# Antibody variants against a pentapeptide repeat protein

A loop histidine, with aspartates and arginines for neighbors, marks the site where this antibody Fv meets its target, a pentapeptide repeat-containing protein from Cyanophyceae. All structures and outcomes here are computed, not measured.

Target: MSYSVLDLVRDYAAGRRDFQGIELPQADLRGIHLAGADLRSADFRGANLAGANLRGCDLSFADFTGANLSGADLRGCLLFGSDFRGALLEGALLDHADYDAYTHFPAGFDPKAHRLHNISAGVSQ

Starting antibody: VH: QVQLQESGAGLVKPSETLSLTCGVAGGAILAYDHSWIRQPPGKGLEWIGEILRFGYIFYNPSLKSRVTISVDTSKSQFSLKLSSVTAADTAVYYCARTTDDEPGTGGFAYWGQGTLVTVSS VL: DIQMTQSPSILSASVGDRVTITCRASQSIDDWLAWYQQKPGKAPTLVIYDATTLHSGVPSRFSGTESGTEFTLTISSLQPDDFATYYCQQYFSYPYTFGQGTKLEIK

Co-folded model of the target and the binder:
């Protein structure tokens, strides 16, 4: 038995915010509301997150390879070590999201042009 | 409404450890970024370190070897310890929190009233 | 470390004047800059964040601008309550750093 999108929606509506390590590859998550959730190490490979509200989430070490994040709201997220290679980020909002040297972005994506903050720059450890 | 208040000893002997606590009312500590900031008398402001949302902690490199910041969510408090103090550490110490906007937005909108810590024998 | 340089150090002005305080960053900091007001014996209070965004409850006579690495705080018509010391602060990268302050005094 696997954790479903319906399980996620139900649990979030019930007030749960700890979703570390959930596995929803290829899932249809369009427009899902998960603001403020702890999604560290989640598996979203190839998932459809178009228009999702992920505002202020901890997405550190999450796998978004090949995911559709078009128009998603990622403002204020933590992105330490997360993987966005092959992801679609057109129209996504990323202001004040924090990333580090281990965050992977799609080819041609410039995090500085999208107002992301490299919080590890200039700080040892 | 969010309110912050510093507490701790106002007099610390040289070479000892300065210890302060910030009580946070009206808001969840791990939902926003909180900092310790100090101001020597008659001088400017110096950032000491920050607890980022979700509990990540970062320090000013100039103080990193002597500073520890910690959080106790059950008491709605976060703390500062600064070891091996000298007269140069005499300052008003503030705790502060960022604005109500999206997490990660800068600008410290909430400040404690400040507590003077004097390093003197 | 990113150095923030304020000018002038002291500004004398009269009620009703338009005043401008300048802050320059030693490198690009995007618009990740805040302005604070501090009165003697009190904690700083936030005036502007993200270079131009007026904090809630701050009078509309306060405004911020940015051009490259140069940032300004302007008070369009100075009021008695505005006499204070003003600090800029960058939050582009750790360590966060403040300008040395501008004391706004009554002429």
């Amino acid at each position: 038995m696997s954790y479903s999108v319906l399980d996620l929606v139900r649990d979030y509506a019930a007030g749960r915010r700890d979703f570390q390590g959930i596995e929803l590859p290829q899932a249809d998550l369009r427009g899902i509301h998960l603001a403020g959730a702890d999604l560290r190490s989640a598996d979203f490979r190839g998932a459809n997150l178009a228009g999702a509200n992920l505002r202020g989430c901890d997405l550190s070490f999450a796998d978004f390879t090949g995911a559709n994040l078009s128009g998603a709201d990622l403002r204020g997220c933590l992105l330490f070590g997360s993987d966005f290679r092959g992801a679609l980020l057109e129209g996504a909002l990323l202001d004040h999201a924090d990333y580090d040297a281990y965050t992977h972005f799609p080819a041609g994506f410039d995090p500085k042009a999208h107002r992301l903050h490299n919080i590890s720059a200039g700080v040892s450890q | 409404q969010v309110q912050l208040q510093e507490s701790g000893a106002g007099l610390v002997k040289p070479s000892e450890t300065l210890s302060l606590t910030c009580g946070v009312a009206g808001g969840a500590i791990l939902a926003y970024d909180h900092s310790w900031i100090r101001q020597p008398p008659g001088k400017g402001l110096e950032w000491i370190g920050e607890i980022l949302r979700f509990g990540y902690i970062f320090y000013n490199p100039s103080l990193k070897s002597r500073v520890t910041i910690s959080v106790d969510t059950s008491k709605s408090q976060f703390s500062l310890k600064l070891s091996s103090v000298t007269a140069a550490d005499t300052a008003v110490y503030y705790c502060a929190r960022t604005t109500d906007d999206e997490p990660g937005t800068g600008g410290f909108a909430y400040w404690g009233q400040g507590t003077l810590v004097t390093v003197s024998s | 470390d990113i150095q923030m340089t304020q000018s002038p150090s002291i500004l004398s002005a009269s009620v009703g004047d338009r005043v401008t305080i300048t802050c320059r960053a030693s490198q690009s900091i995007d618009d990740w800059l805040a302005w604070y007001q501090q009165k003697p014996g009190k904690a700083p209070t936030l005036v502007i964040y993200d270079a131009t965004t007026l904090h809630s409850g701050v009078p509309s006579r306060f405004s911020g601008t940015e051009s490259g690495t140069e940032f300004t705080l302007t008070i369009s018509s100075l009021q008695p309550d505005d006499f204070a010391t003003y600090y800029c602060q960058q939050y582009f990268s750790y360590p966060y750093t403040f300008g040395q302050g501008t004391k706004l005094e009554i002429k």

Residues labelled heavy or light belong to the antibody, and all others to the target. Numbering is sequential along each chain.

## 1. Heavy Y59V

Problem. What happens when a tyrosine in CDR-H2 becomes valine?

Solution. The modelled interface improves, and this variant becomes the running best. Both side chains only graze Val123, so their own contacts do not explain the gain. The effect may be indirect, since heavy Phe58 now rests against Ser124 and heavy Pro61 against Val123.

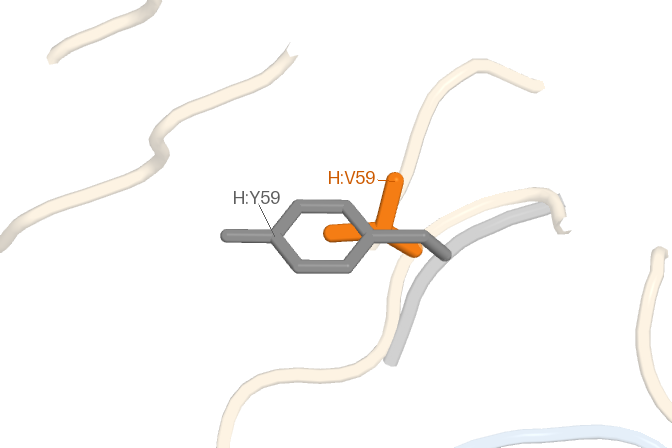
Heavy Y59V, with the old side chain gray and the new one orange; target residues, blue in other close-ups, are too distant to appear. Dashes in these pictures mark polar contacts in a single prediction; only those that persist from model to model count as bonds in the text.

## 2. Light F92D

Problem. How does aspartate compare with phenylalanine in CDR-L3?

Solution. Predicted affinity is higher, and the change is kept. Either residue hydrogen-bonds to His117 through its backbone. Elsewhere, heavy Glu102 gains a hydrogen bond to His96, while the packing added in variant 1 disappears and light Trp32 leaves Leu116. An acid may suit the region around Lys112 and Arg115, though it forms no salt bridge here.

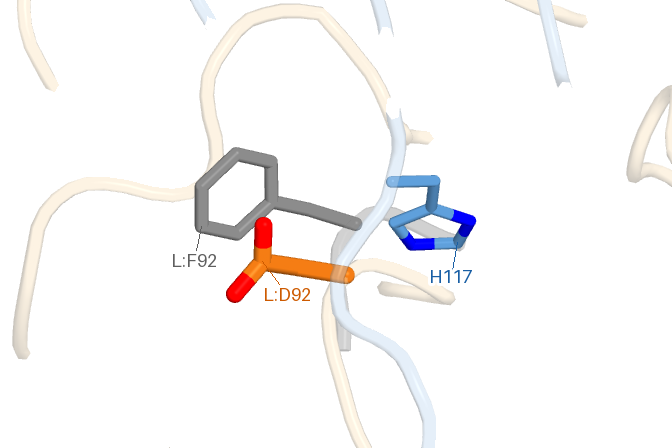
Light F92D beside His117.

## 3. Heavy T105A

Problem. What follows from trimming a CDR-H3 threonine to alanine?

Solution. Predicted affinity is about the same, so threonine stays. Both residues lie against His96, suggesting that a methyl group is enough for this contact.

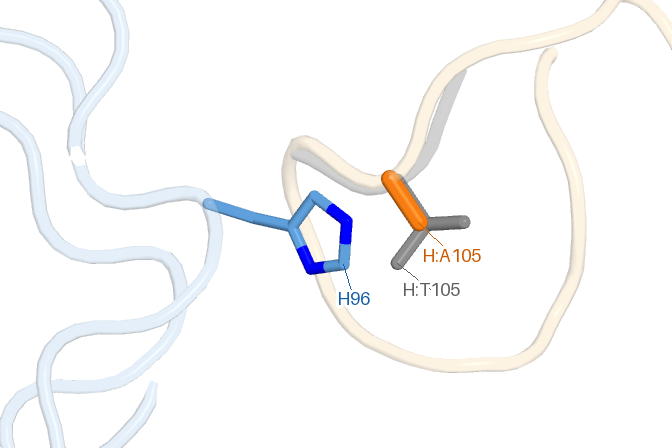
Heavy T105A beside His96.

## 4. Heavy V59Y

Problem. With light Asp92 in place, what does restoring this tyrosine do?

Solution. The change is computed to be neutral, and valine remains. Valine now has no lasting contact with the target, and tyrosine merely brushes Val123.

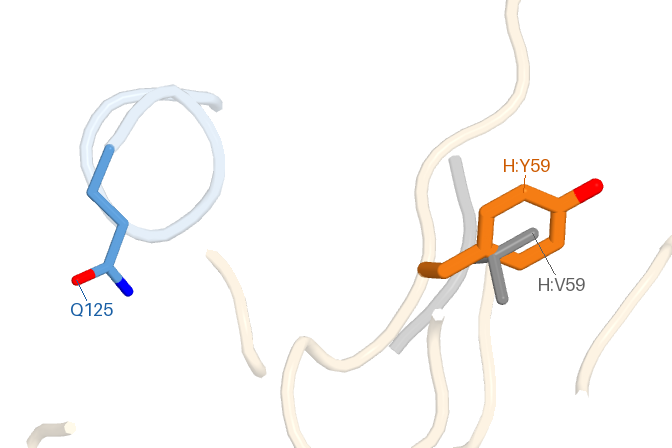
Heavy V59Y with Gln125.

## 5. Heavy G106K

Problem. How does the design fare with lysine replacing a CDR-H3 glycine?

Solution. It is expected to be a stronger binder and becomes the running best. Glycine makes no stable contact, whereas lysine reaches Asp98 and forms a salt bridge. This charge pairing probably accounts for the gain, although heavy Phe58 also picks up contact with Ile119.

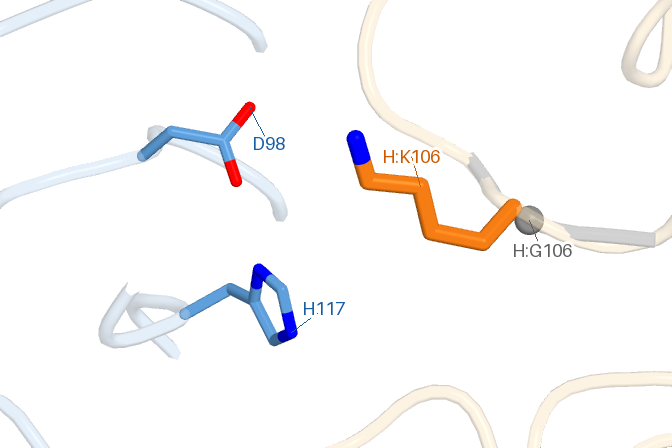
Heavy G106K with Asp98 and His117.

## 6. Heavy F54I

Problem. What comes of exchanging phenylalanine for isoleucine in CDR-H2?

Solution. The modelled interface deteriorates sharply, so phenylalanine stays. Its ring covers Ala37, Asp38, Gly56, Cys57, Asp58 and Leu78, of which isoleucine reaches only Asp58 and Leu78. Heavy Tyr56 also stops packing against Asp58, and heavy Glu102 loses its hydrogen bond to His96. This patch seems to need a broad, flat face as well as hydrophobicity.

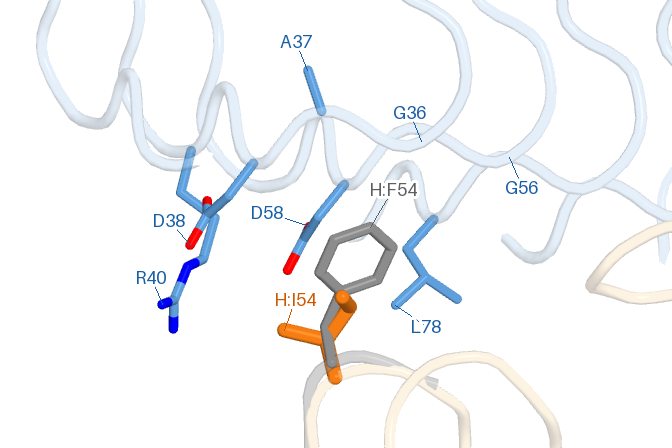
Heavy F54I among Ala37, Asp38, Gly56, Asp58 and Leu78.

## 7. Light Y91T

Problem. What is the effect of threonine in place of this CDR-L3 tyrosine?

Solution. By the model, the variant is about as likely to bind, and the running best stands. The hydrogen bond to His117 comes from the backbone, which threonine also supplies.

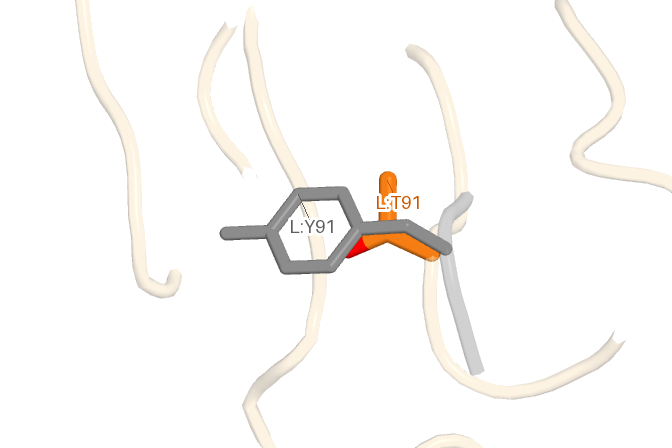
Close-up of light Y91T.

## 8. Heavy V59Y

Problem. How does tyrosine compare with valine now that heavy Lys106 is present?

Solution. The modelled interface holds level, and valine is retained. Neither residue touches the target consistently. Light Asp92 gains a salt bridge to Lys112, with no evident benefit.

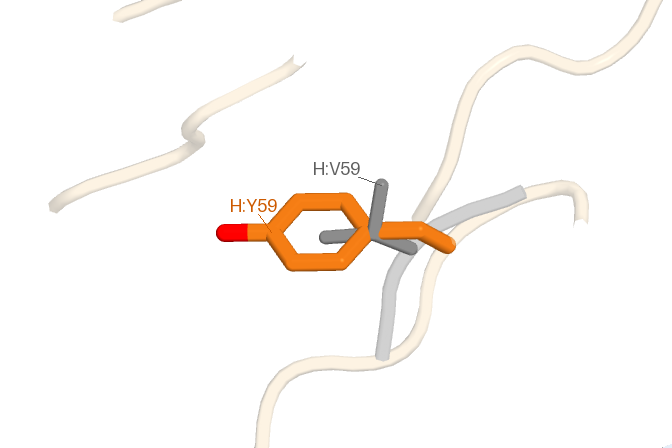
Close-up of heavy V59Y.

## 9. Heavy E102H

Problem. What happens when a CDR-H3 glutamate becomes histidine?

Solution. Predicted affinity hardly moves, so glutamate stays. Histidine gives up the salt bridges to Arg55 and Arg75, but lies against both arginines, Asp95 and His96, and preserves the His96 hydrogen bond. Broader packing may offset the lost charge pairing.

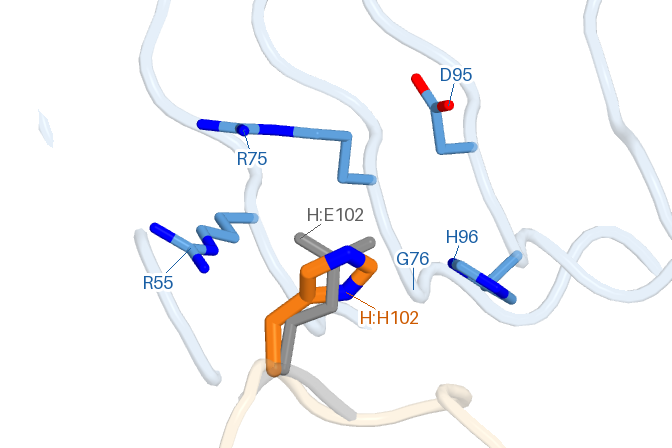
Heavy E102H among Arg55, Arg75, Asp95 and His96.

## 10. Heavy T105A

Problem. How does alanine compare with threonine when the next residue is lysine?

Solution. This time the change is computed to be favorable, and it is carried forward. Threonine hydrogen-bonds to His96 in this background, while alanine packs against it. Heavy Pro103 leaves Gly56, settles against Arg55 and Arg75, and makes a backbone hydrogen bond to His96. Heavy Glu102 loses its Arg55 salt bridge and its His96 hydrogen bond.

Only heavy Lys106 distinguishes this background from that of variant 3. Perhaps the smaller residue lets the loop reseat once lysine tethers it.

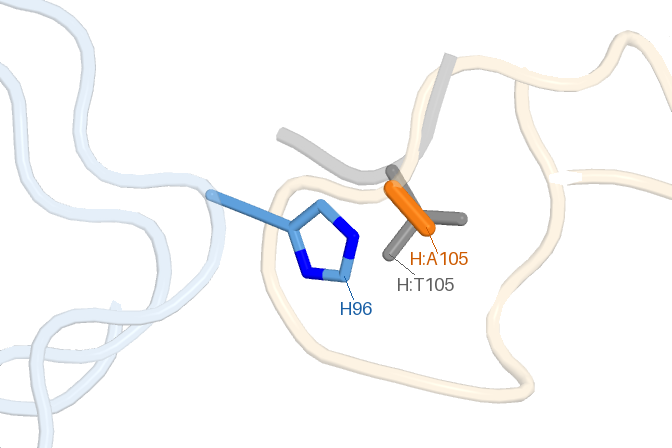
Heavy T105A next to His96.

## 11. Light D30E

Problem. What does lengthening a CDR-L1 aspartate to glutamate do?

Solution. The variant is expected to bind about equally well and is not adopted. Aspartate scarcely reaches Lys112, while glutamate lies against it and forms a salt bridge. Meanwhile, heavy Phe58 loses contact with Val123. That loss, or the cost of stripping water from the charges, may cancel the new bridge.

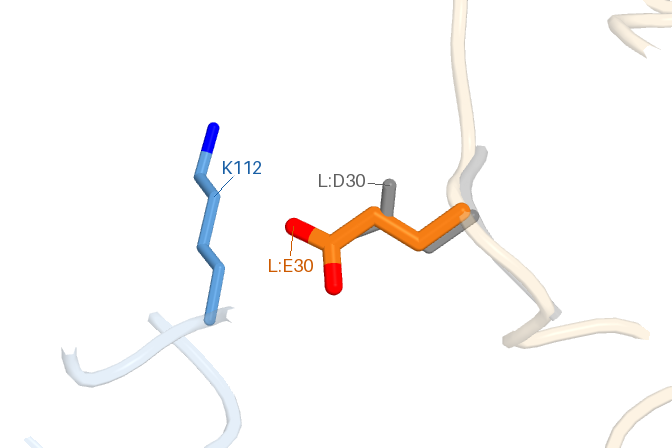
Light D30E beside Lys112.

## 12. Heavy Y56D

Problem. How does the design respond to aspartate replacing this CDR-H2 tyrosine?

Solution. Predicted affinity is lower, and tyrosine is retained. Tyrosine hydrogen-bonds to Asp58 and spreads across Asp58, Leu78, Phe80 and Val123, whereas aspartate only skims Phe80. Heavy Phe58 also loses Ile119 and Val123, and heavy Pro103 its bond to His96. A short acid probably cannot cover this largely nonpolar patch, and Asp58 may repel it.

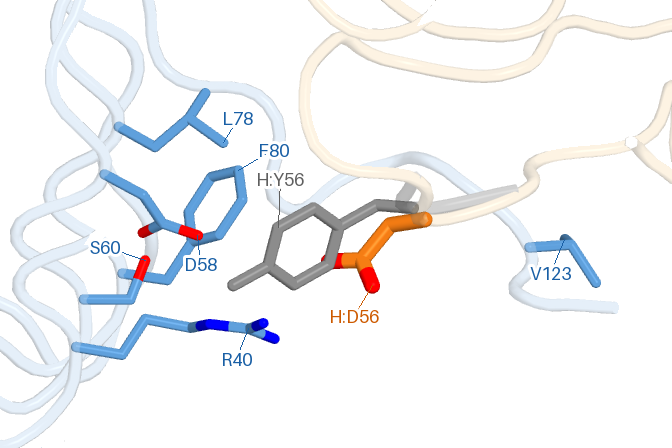
Heavy Y56D among Asp58, Leu78, Phe80 and Val123.

## 13. Heavy K106S

Problem. What results when the CDR-H3 lysine becomes serine?

Solution. By the model, this variant is less likely to bind, so lysine stays. Lysine pairs with Asp98 and leans on His117, while serine holds no lasting contact. Heavy Pro103, heavy Ala105 and light Asp50 each lose an interaction with His96. Both glycine and serine trail lysine, suggesting that reach and positive charge matter here.

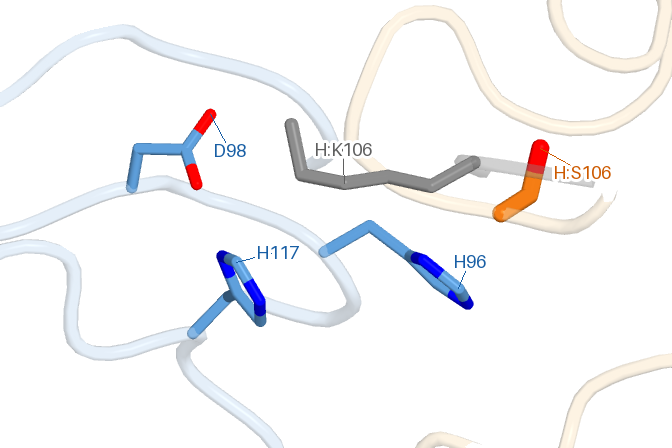
Heavy K106S with His96, Asp98 and His117.

## 14. Heavy R53S

Problem. How does serine compare with arginine in CDR-H2?

Solution. The change is computed to be unfavorable, and the running best keeps arginine. That side chain hydrogen-bonds to the backbone of Gly76 and Cys77, rests on Leu78 and forms a salt bridge with Asp98. Serine retains only a faint touch on Leu78. A new hydrogen bond from heavy Tyr56 to Ser60 apparently cannot make up for the long, charged hydrogen-bond donor.

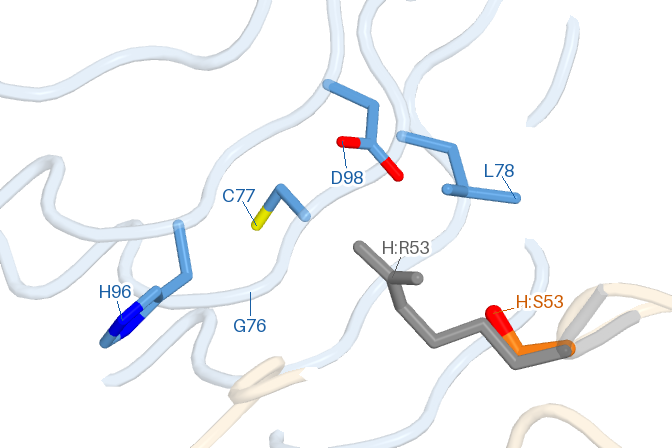
Heavy R53S with Gly76, Cys77, Leu78 and Asp98.

## What this target wants from a binder

The overall best is variant 10, which carries heavy Y59V, T105A and G106K, plus light F92D. Its modelled interface is greatly improved over the start and is predicted with confidence.

Final antibody: VH: QVQLQESGAGLVKPSETLSLTCGVAGGAILAYDHSWIRQPPGKGLEWIGEILRFGYIFVNPSLKSRVTISVDTSKSQFSLKLSSVTAADTAVYYCARTTDDEPGAKGFAYWGQGTLVTVSS VL: DIQMTQSPSILSASVGDRVTITCRASQSIDDWLAWYQQKPGKAPTLVIYDATTLHSGVPSRFSGTESGTEFTLTISSLQPDDFATYYCQQYDSYPYTFGQGTKLEIK

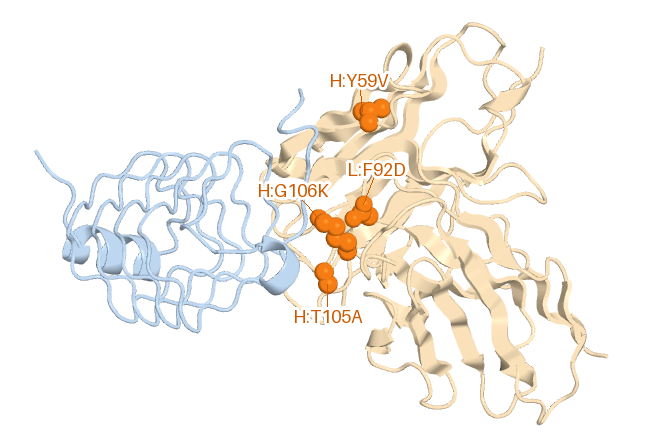
The final complex, with the target pale blue, the antibody pale orange and the changed side chains as orange spheres.

The predictions favor aromatic rings in CDR-H2: heavy Phe54 across the patch that includes Ala37, Gly56 and Leu78, and heavy Tyr56 over Asp58, Leu78 and Phe80. They also favor long, positive side chains facing Asp98, supplied by heavy Arg53 and Lys106. With that lysine present, alanine is preferred at heavy 105, against His96. Aspartate is preferred to phenylalanine at light 92, for less clear reasons.

Heavy 102, light 30 and light 91 tolerate the alternatives tried, as does heavy 59 once light Asp92 is present. An extra salt bridge to Lys112 brings no predicted gain. The model argues against serine at heavy 53 or 106, aspartate at heavy 56 and, above all, trading the ring at heavy 54 for branched isoleucine.